User: Which surface of the target does this binder cover?

Advisor: The target is a phage tail terminator family protein from Eubacteriales. The binder, a 67-residue minibinder, lays two helices over a patch of strands and an adjoining loop, where aromatic and aliphatic side chains sit among arginines. Every structure and binding outcome here is computed, and none is measured.

User: These are the starting sequences.

Target: MNITQKIADAIRTVYPAESCGLYTEEPETGFAKPCFVIAPIKGGAQPYPGERLLLEEQFAVRYYPSEMGPYAECGQAAQTLFGLLGALPGVRATAMSWEVTEGTLHLTAVFSHFVRTAREVEPMDTLNQTQGVKA

Binder: GPEDFSSDDPDLVAMVRHVRAKERENPEAARDLALLVVDPFAEETGLSLEEVARHFLEAYERVKREE

Folding the sequences together gives this model.
Amino acid sequence: MNITQKIADAIRTVYPAESCGLYTEEPETGFAKPCFVIAPIKGGAQPYPGERLLLEEQFAVRYYPSEMGPYAECGQAAQTLFGLLGALPGVRATAMSWEVTEGTLHLTAVFSHFVRTAREVEPMDTLNQTQGVKA
Amino acid sequence: GPEDFSSDDPDLVAMVRHVRAKERENPEAARDLALLVVDPFAEETGLSLEEVARHFLEAYERVKREE
């Protein structure tokens, strides 16, 4: 499961690459604005029956608007992200919040999904007998 | 296999029991968990979310009666 890629793909359904940057790392020379920055913040797992884990992962999505009307752009981006991130395939958004500081949108979202943990443990001694002295 | 999936599925019943236990601690969290639980079964079986939810509810009611 690659939630970063799911977020990036969802953003691209609305914000084409020709007019909006998208980054997963901070660029050395600054962002080409407007742009989004996606970063994982925190993760956790809880065990469940049937050899499953419930994974919970928190992401930050920042939007750096153009210099023309930054608060309006941030407001529109927040509404767009709520819709997009609430509909990511294969995961459920369980918490989302946003704020605007210094003309930049900061959104956090928590995603949850189940994964299988372990398959049957192969016994270490059931591979070939390679010690050699038998028969 | 997928064609054998029903409300008697032992993995489903185990998850239902877990949701029932969570419900005794925190009913709102249990409702959220129930919504999450159906997703892996739908993915693994190829059944719709509606069909899986029906099996979940049948197992849920059966487990509740046994308590």
């Amino acid at each position: 499961m690659n939630i970063t890629q799911k977020i990036a793909d969802a953003i691209r359904t609305v914000y084409p690459a020709e007019s909006c940057g998208l980054y997963t790392e901070e660029p050395e020379t600054g962002f080409a604005k407007p742009c989004f920055v996606i970063a994982p913040i925190k993760g956790g797992a809880q065990p469940y029956p049937g050899e499953r884990l419930l994974l919970e992962e928190q992401f930050a999505v920042r939007y750096y608007p153009s210099e023309m009307g930054p608060y309006a752009e941030c407001g529109q981006a927040a509404q767009t992200l709520f819709g997009l991130l609430g509909a990511l395939p294969g995961v459920r958004a369980t918490a989302m919040s946003w704020e605007v500081t210094e003309g930049t949108l900061h959104l956090t979202a928590v995603f949850s999904h189940f994964v299988r943990t372990a398959r049957e443990v192969e016994p270490m001694d059931t591979l070939n007998q390679t010690q050699g002295v038998k028969a | 296999g997928p064609e054998d999936f029903s409300s008697d599925d032992p993995d489903l019943v185990a998850m239902v029991r877990h949701v029932r236990a969570k419900e005794r601690e925190n009913p709102e969290a249990a409702r959220d968990l129930a919504l999450l639980v159906v997703d892996p079964f739908a993915e693994e079986t190829g059944l719709s979310l509606e069909e899986v939810a029906r099996h979940f509810l049948e197992a849920y009611e059966r487990v509740k009666r046994e308590e």

Each candidate is compared with the parent, the best design so far. In the binder's second helix, Leu36 rests on the target's Leu54, Arg92 and Ser112, and Pro40 on its Phe114. Should Leu36Ile/Pro40Glu go into affinity maturation?

Advisor: Yes, it is predicted to boost binding and becomes the parent. Ile36 trades Leu54 for Phe114, Glu40 keeps Phe114 and adds a salt bridge to Arg52, and the binder's Leu35 now meets Arg92. The new charge pair and the removal of a helix-straining proline could both help, though neither swap is tested alone.

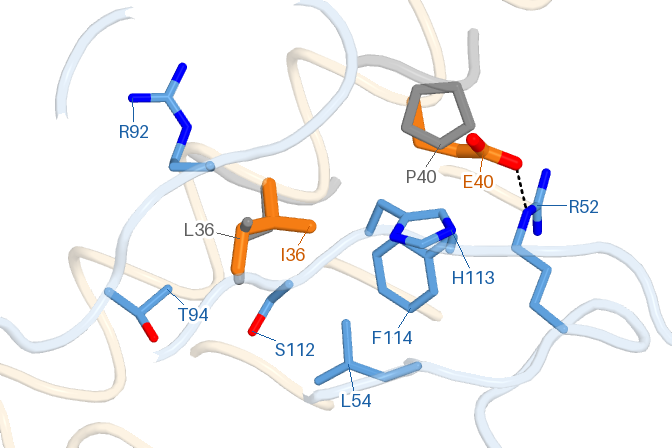
Leu36Ile/Pro40Glu near the target's Arg52, Arg92 and Phe114, with old side chains gray, new ones orange and target residues blue. Only one of the repeated predictions is pictured each time, with dashes for its possible hydrogen bonds; only those that persist from model to model count as bonds in the text.

User: The binder's Asp39 forms a salt bridge with the target's Arg92, and Glu44 with Arg52 and Arg116. What is your verdict on Asp39Asn/Glu44Tyr?

Advisor: Unfavourable; predicted binding falls sharply. No reliable bound arrangement emerges, probably because both swaps remove negative charges facing arginines.

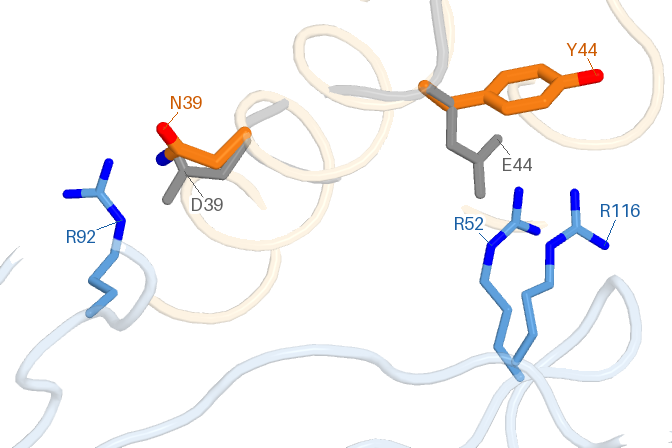
Asp39Asn/Glu44Tyr laid onto the parent's pose, beside the target's Arg52, Arg92 and Arg116.

User: His18, in the binder's first helix, touches the target's Tyr48 and Pro49, while Leu35 touches Arg92. Would dropping His18Asn/Leu35Lys from the panel mean missing a better binder?

Advisor: No, it is predicted to bind about the same, so the parent stays. Asn18 keeps only Tyr48, and Lys35 still lies against Arg92. Both positions seem to have some latitude.

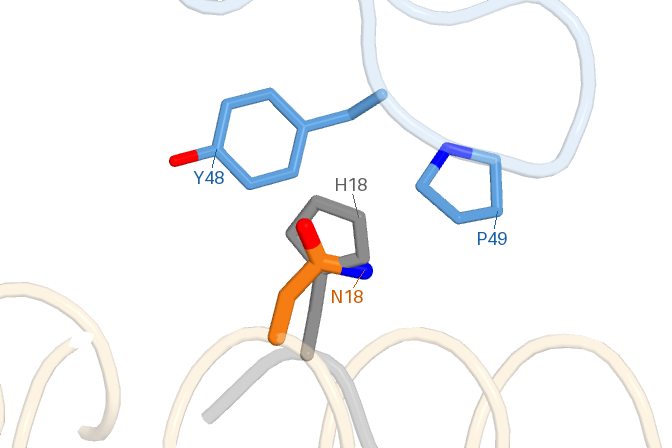
His18Asn beside the target's Tyr48 and Pro49.

User: The binder's Ile36 contacts Arg92, Ser112 and Phe114, and its Phe41 just grazes Arg52. Any benefit from Ile36Glu/Phe41Tyr?

Advisor: None; it is a predicted liability. Yet Glu36 keeps those neighbours, adding a salt bridge to Arg92 and a hydrogen bond to Ser112, and Tyr41 hydrogen-bonds to Arg52. Stripping water from a carboxylate beside Phe114 may cost more than these bonds repay.

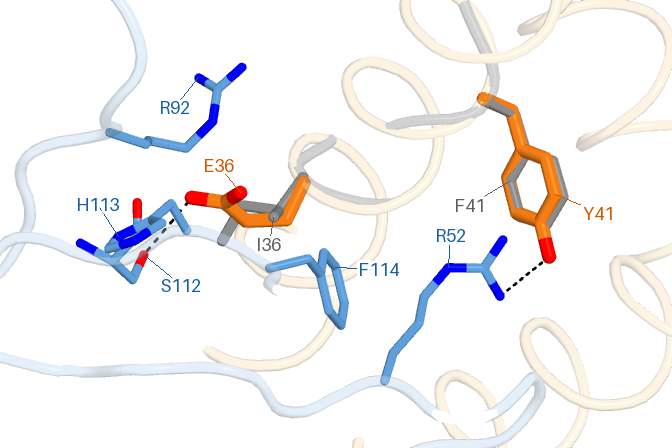
Ile36Glu/Phe41Tyr near the target's Arg52, Arg92, Ser112 and Phe114, with the old binder laid onto the new pose.

User: The binder's Asp39 pairs with Arg92, while Glu40 pairs with Arg52 and leans on Phe114. My claim is that Asp39Glu/Glu40Arg beats the parent. Agree or disagree?

Advisor: Disagree; modelled binding is far worse, with no dependable pose. Arg40 would face Arg52 with a like charge, and Glu39, though still acidic, may be too long for its spot.

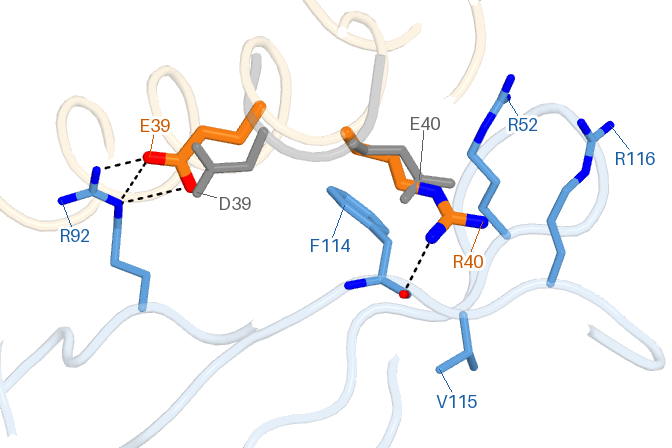
Asp39Glu/Glu40Arg near the target's Arg52, Arg92, Phe114 and Arg116.

User: Met15, in the binder's first helix, nestles against Tyr48, Pro49 and Phe114, and Leu35 lies on Arg92. Will Met15Lys/Leu35Gly engage the target more strongly?

Advisor: No, much less strongly in the prediction, which cannot place the binder with confidence. Lysine would bring charge into a hydrophobic cluster, and glycine tends to loosen a helix, so either could be responsible.

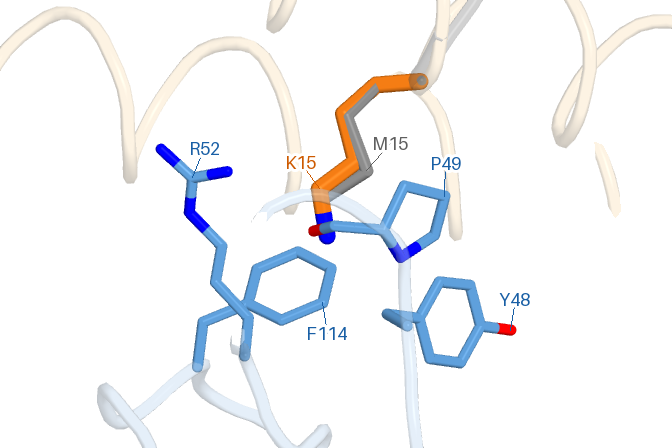
Met15Lys laid onto the parent's pose, among the target's Tyr48, Pro49, Arg52 and Phe114.

User: In the binder's second helix, Leu33 touches Tyr48 and Leu35 touches Arg92. Does Leu33Phe/Leu35Val belong in the maturation round?

Advisor: No, it is expected to undermine binding badly. Phe33 reaches Leu54 and Phe114 as well as Tyr48, Val35 keeps Arg92, and the binder's Phe41 settles on Arg52. However, its His18 loses Pro49 and its Val37 loses Phe114. The larger ring may displace neighbours, and valine suits helices less than leucine does.

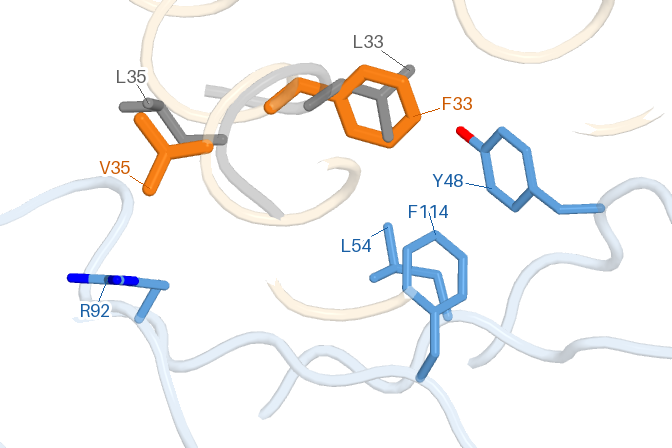
Leu33Phe/Leu35Val near the target's Tyr48, Leu54, Arg92 and Phe114.

User: How would you judge Ile36Val/Asp39Ala? The binder's Ile36 sits on Arg92, Ser112 and Phe114, and Asp39 bridges to Arg92.

Advisor: Unfavourable; computed binding goes down. Val36 retains all its partners, but Ala39 makes no lasting contact. The missing salt bridge is the more visible explanation, although valine also fills less space.

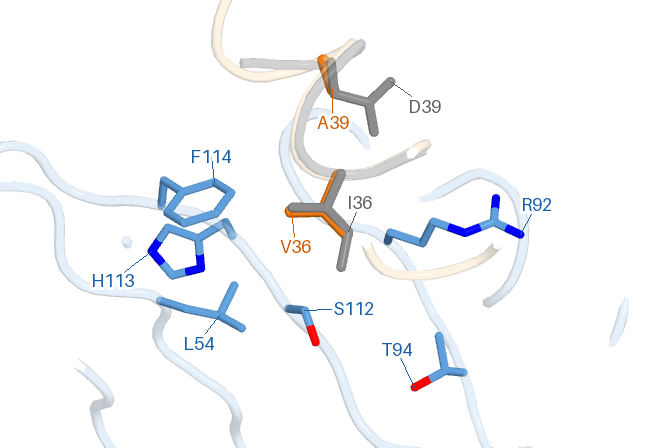
Ile36Val/Asp39Ala near the target's Arg92, Ser112 and Phe114.

User: Met15Phe/Leu35Gly changes the binder's methionine on Tyr48, Pro49 and Phe114 and its leucine on Arg92. If I skip it, do I miss a better binder?

Advisor: No, predicted binding declines steeply and no trustworthy pose appears. A rigid ring may not fit where flexible methionine does, but Gly35 accompanies this swap just as it does Met15Lys, and could account for both results.

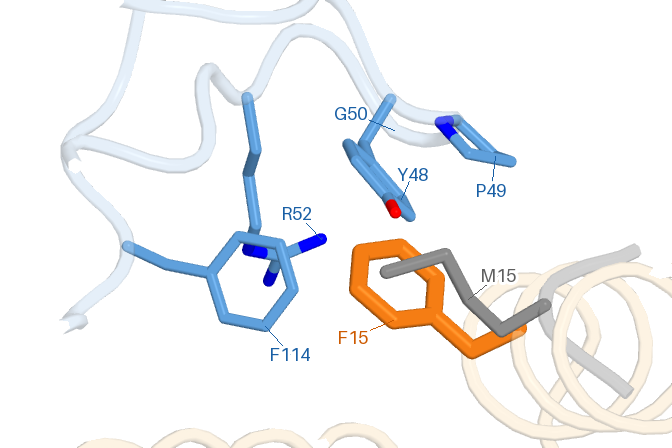
Met15Phe beside the target's Tyr48, Pro49 and Phe114.

User: In the binder's second helix, Asp32 rests on the target's Thr94, and Asp39 pairs with Arg92. Is anything gained from Asp32Gln/Asp39His?

Advisor: No, it is a large predicted liability. Gln32 only brushes Thr94, and His39 touches Arg92 without a salt bridge. Losing two acids probably weakens the attraction to this arginine-rich face.

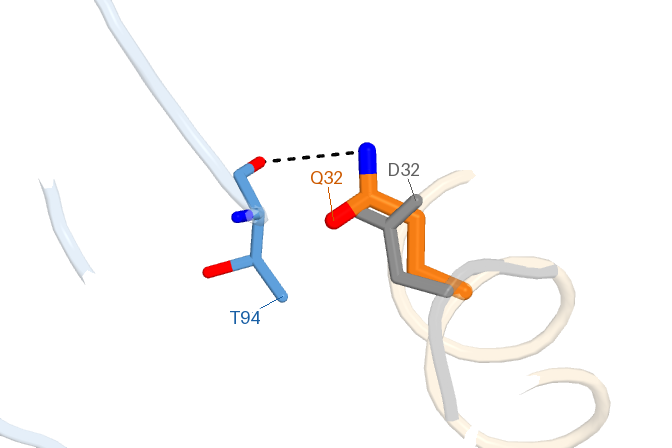
Asp32Gln beside the target's Thr94.

User: The binder's Gly1, in a loop, has no steady target contact, and His18 lies on Tyr48 and Pro49. Suppose I say Gly1Asn/His18Ile outdoes the parent. Do you agree?

Advisor: Agreed; it is predicted to bind better and becomes the new parent. Asn1 stays off the target, Ile18 keeps both partners, and the binder's Phe41 now rests on Arg52. A nonpolar side chain plausibly suits the tyrosine and proline rings better, though the swaps are not separated.

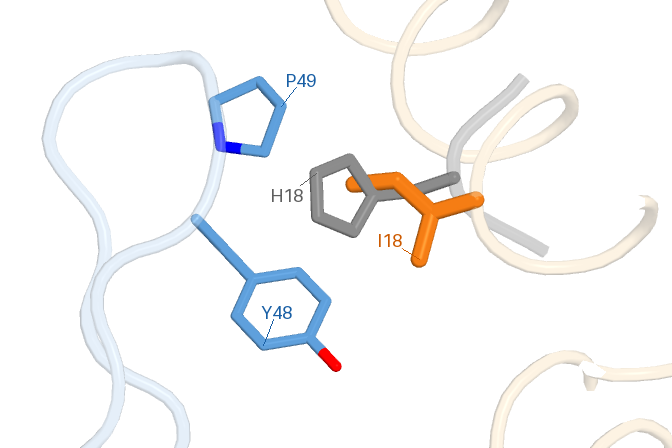
His18Ile against the target's Tyr48 and Pro49.

User: Ala14, in the binder's first helix, touches Pro49, and Glu44 bridges to Arg52 and Arg116. Will Ala14Tyr/Glu44Gln tighten the hold?

Advisor: No, the modelled hold is much weaker. Tyr14 still meets Pro49, but Gln44 offers just a hydrogen bond to Arg52, and the binder's Phe41 loses that arginine. A neutral amide probably cannot replace two salt bridges, and tyrosine may crowd the loop.

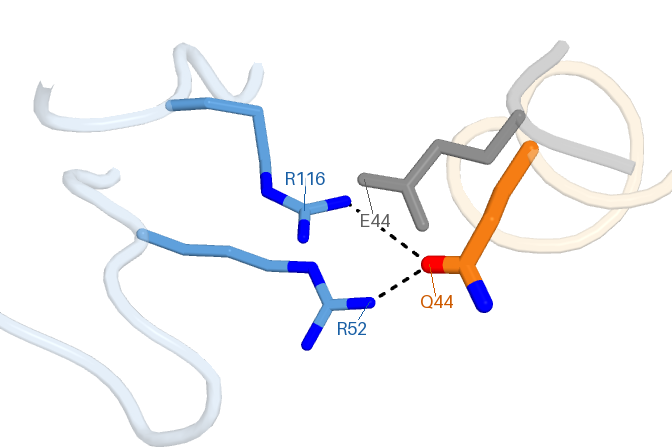
Glu44Gln near the target's Arg52 and Arg116.

User: The binder's Leu35 touches Arg92, and Ile36 spans Arg92, Ser112 and Phe114. Should Leu35Phe/Ile36Ala go forward for maturation?

Advisor: No, it looks set to weaken binding in the prediction. Phe35 stays on Arg92, while Ala36 reaches only Phe114. Alanine likely leaves a gap that the larger neighbour does not fill.

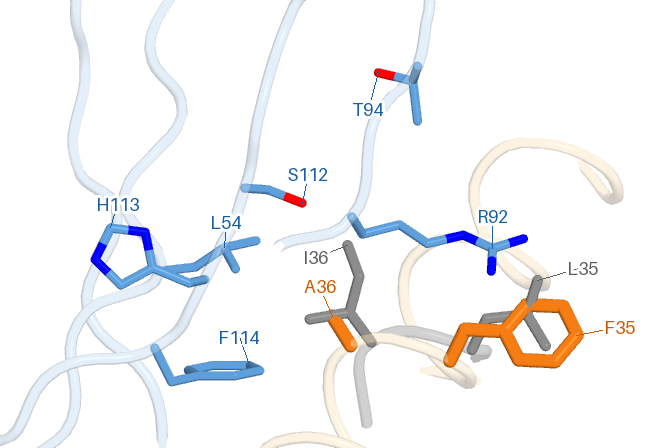
Leu35Phe/Ile36Ala near the target's Arg92, Ser112 and Phe114.

User: Neither the binder's Pro2, in a loop, nor its Glu28, in the second helix, touches the target steadily. What is the verdict on Pro2Ala/Glu28Lys?

Advisor: Favourable; predicted binding goes up, and this becomes the parent. Ala2 and Lys28 make no steady target contact either, so the contacts do not explain the gain.

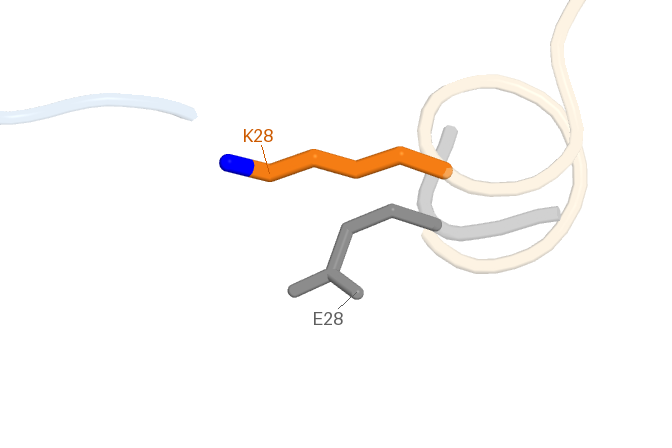
Glu28Lys, with no target residue close enough to be drawn.

User: The binder's Ala14 sits on Pro49 and its Asp32 on Thr94. Would leaving out Ala14Lys/Asp32Met cost me a better binder?

Advisor: No, computed binding is far poorer. Lys14 and Met32 keep the same partners, so the contacts give no clear reason. Extra bulk at 14, or a shift toward positive charge near the target's arginines, might matter.

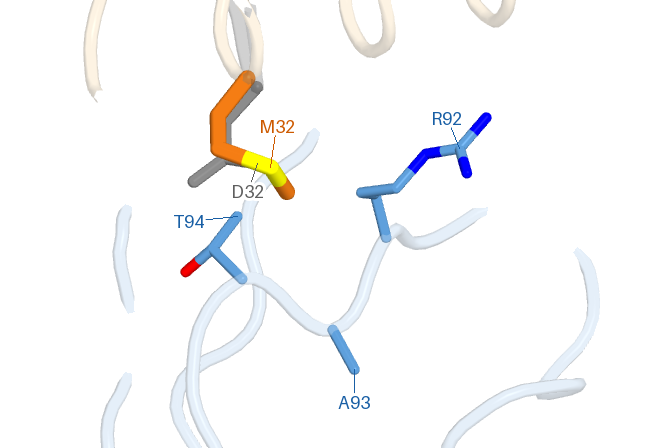
Asp32Met near the target's Arg92, Ala93 and Thr94.

User: The binder's Met15 contacts Tyr48, Pro49 and Phe114, and Glu40 contacts Phe114 and pairs with Arg52. Does Met15Glu/Glu40Asp bring any benefit?

Advisor: None; predicted binding suffers heavily, and the pose is too uncertain to read. Glu15 would put charge in the hydrophobic cluster, while the shorter Asp40 may struggle to reach both partners.

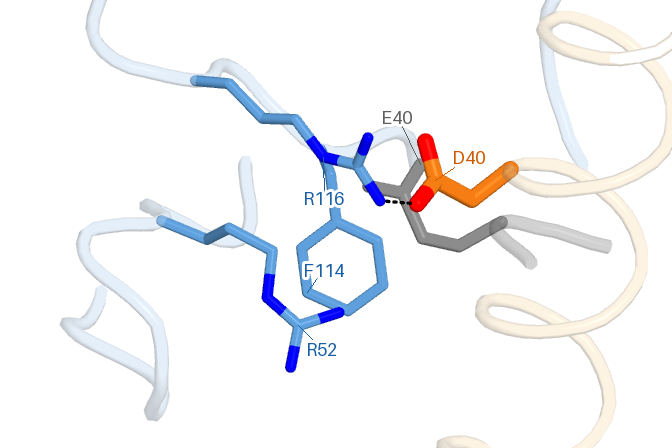
Glu40Asp near the target's Arg52, Phe114 and Arg116.

User: Met15Gln/Asp32His replaces that same binder methionine on Tyr48, Pro49 and Phe114, plus the aspartate on Thr94. I claim it improves on the parent. Agree?

Advisor: Disagree; it is expected to bind far worse. Gln15 hydrogen-bonds to the backbone of Pro49 but gives up methionine's packing. His32 touches Thr94 and bonds to its backbone, while the binder's Phe41 loses Arg52. The new bonds apparently cannot make up for the lost nonpolar contact and negative charge.

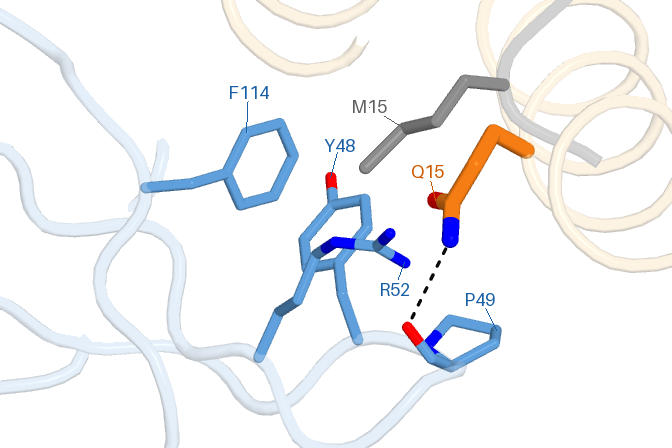
Met15Gln among the target's Tyr48, Pro49, Arg52 and Phe114.

User: Lys22, in the binder's first helix, skims Tyr48, and Phe41 rests on Arg52. Will Lys22Leu/Phe41Tyr let the binder engage more strongly?

Advisor: No, about as strongly by prediction, so the parent stays. Leu22 has no steady target contact. Tyr41 keeps its packing and adds a hydrogen bond to Arg52, but the binder's Asp11 loses its salt bridge there, perhaps cancelling the gain. Tyr41 seems tolerable, which points toward Glu36 as the trouble in Ile36Glu/Phe41Tyr.

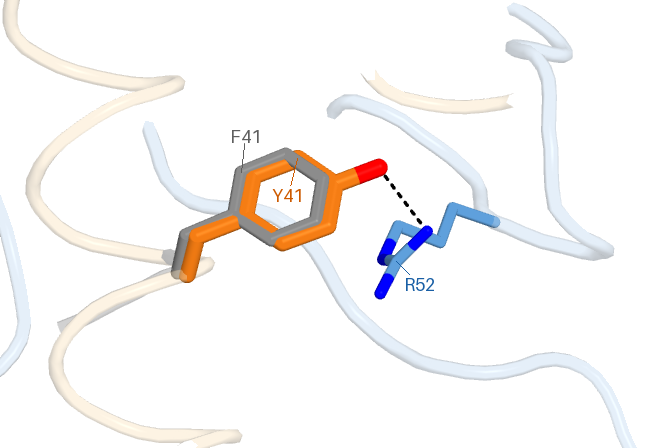
Phe41Tyr beside the target's Arg52.

User: Which design comes out best overall?

Advisor: The one carrying Gly1Asn/Pro2Ala/His18Ile/Glu28Lys/Leu36Ile/Pro40Glu. It is predicted to bind far better than the starting design, with a confidently modelled interface.

Final sequence: NAEDFSSDDPDLVAMVRIVRAKERENPKAARDLALIVVDEFAEETGLSLEEVARHFLEAYERVKREE

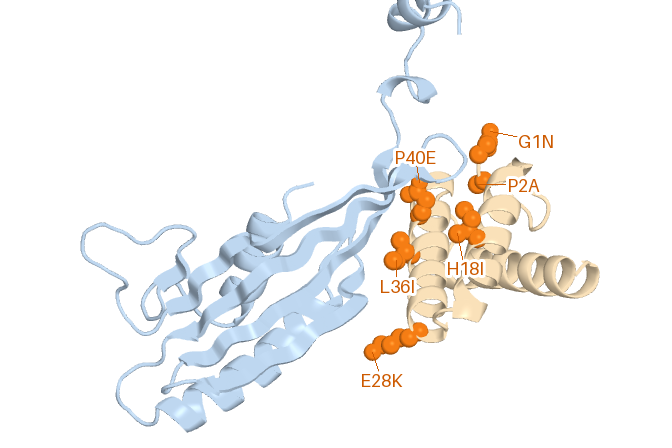
The whole final complex, with the target pale blue, the binder pale orange and side chains that differ from the start as orange spheres.

User: So what does this target want from a binder?

Advisor: The predictions favour a nonpolar centre flanked by acids, bearing in mind that every swap comes paired with another. The target's Tyr48, Pro49 and Phe114 are covered by the binder's small Ala14, flexible Met15 and aliphatic Ile18, Leu33, Ile36 and Val37.

Around that centre, the binder's Asp39 pairs with Arg92, its Asp11, Glu40 and Glu44 with Arg52, and Glu44 also with Arg116. Asp32 is best kept against Thr94. Position 41 seems to accept phenylalanine or tyrosine on Arg52, and position 35 leucine or lysine on Arg92.

The predictions argue against neutralising, reversing or resizing the acids at 32, 39, 40 and 44, replacing Met15, shrinking or charging Ile36, adding bulk at 14 or 33, and putting glycine at 35. They also disfavour trading nonpolar packing or existing salt bridges for extra hydrogen bonds.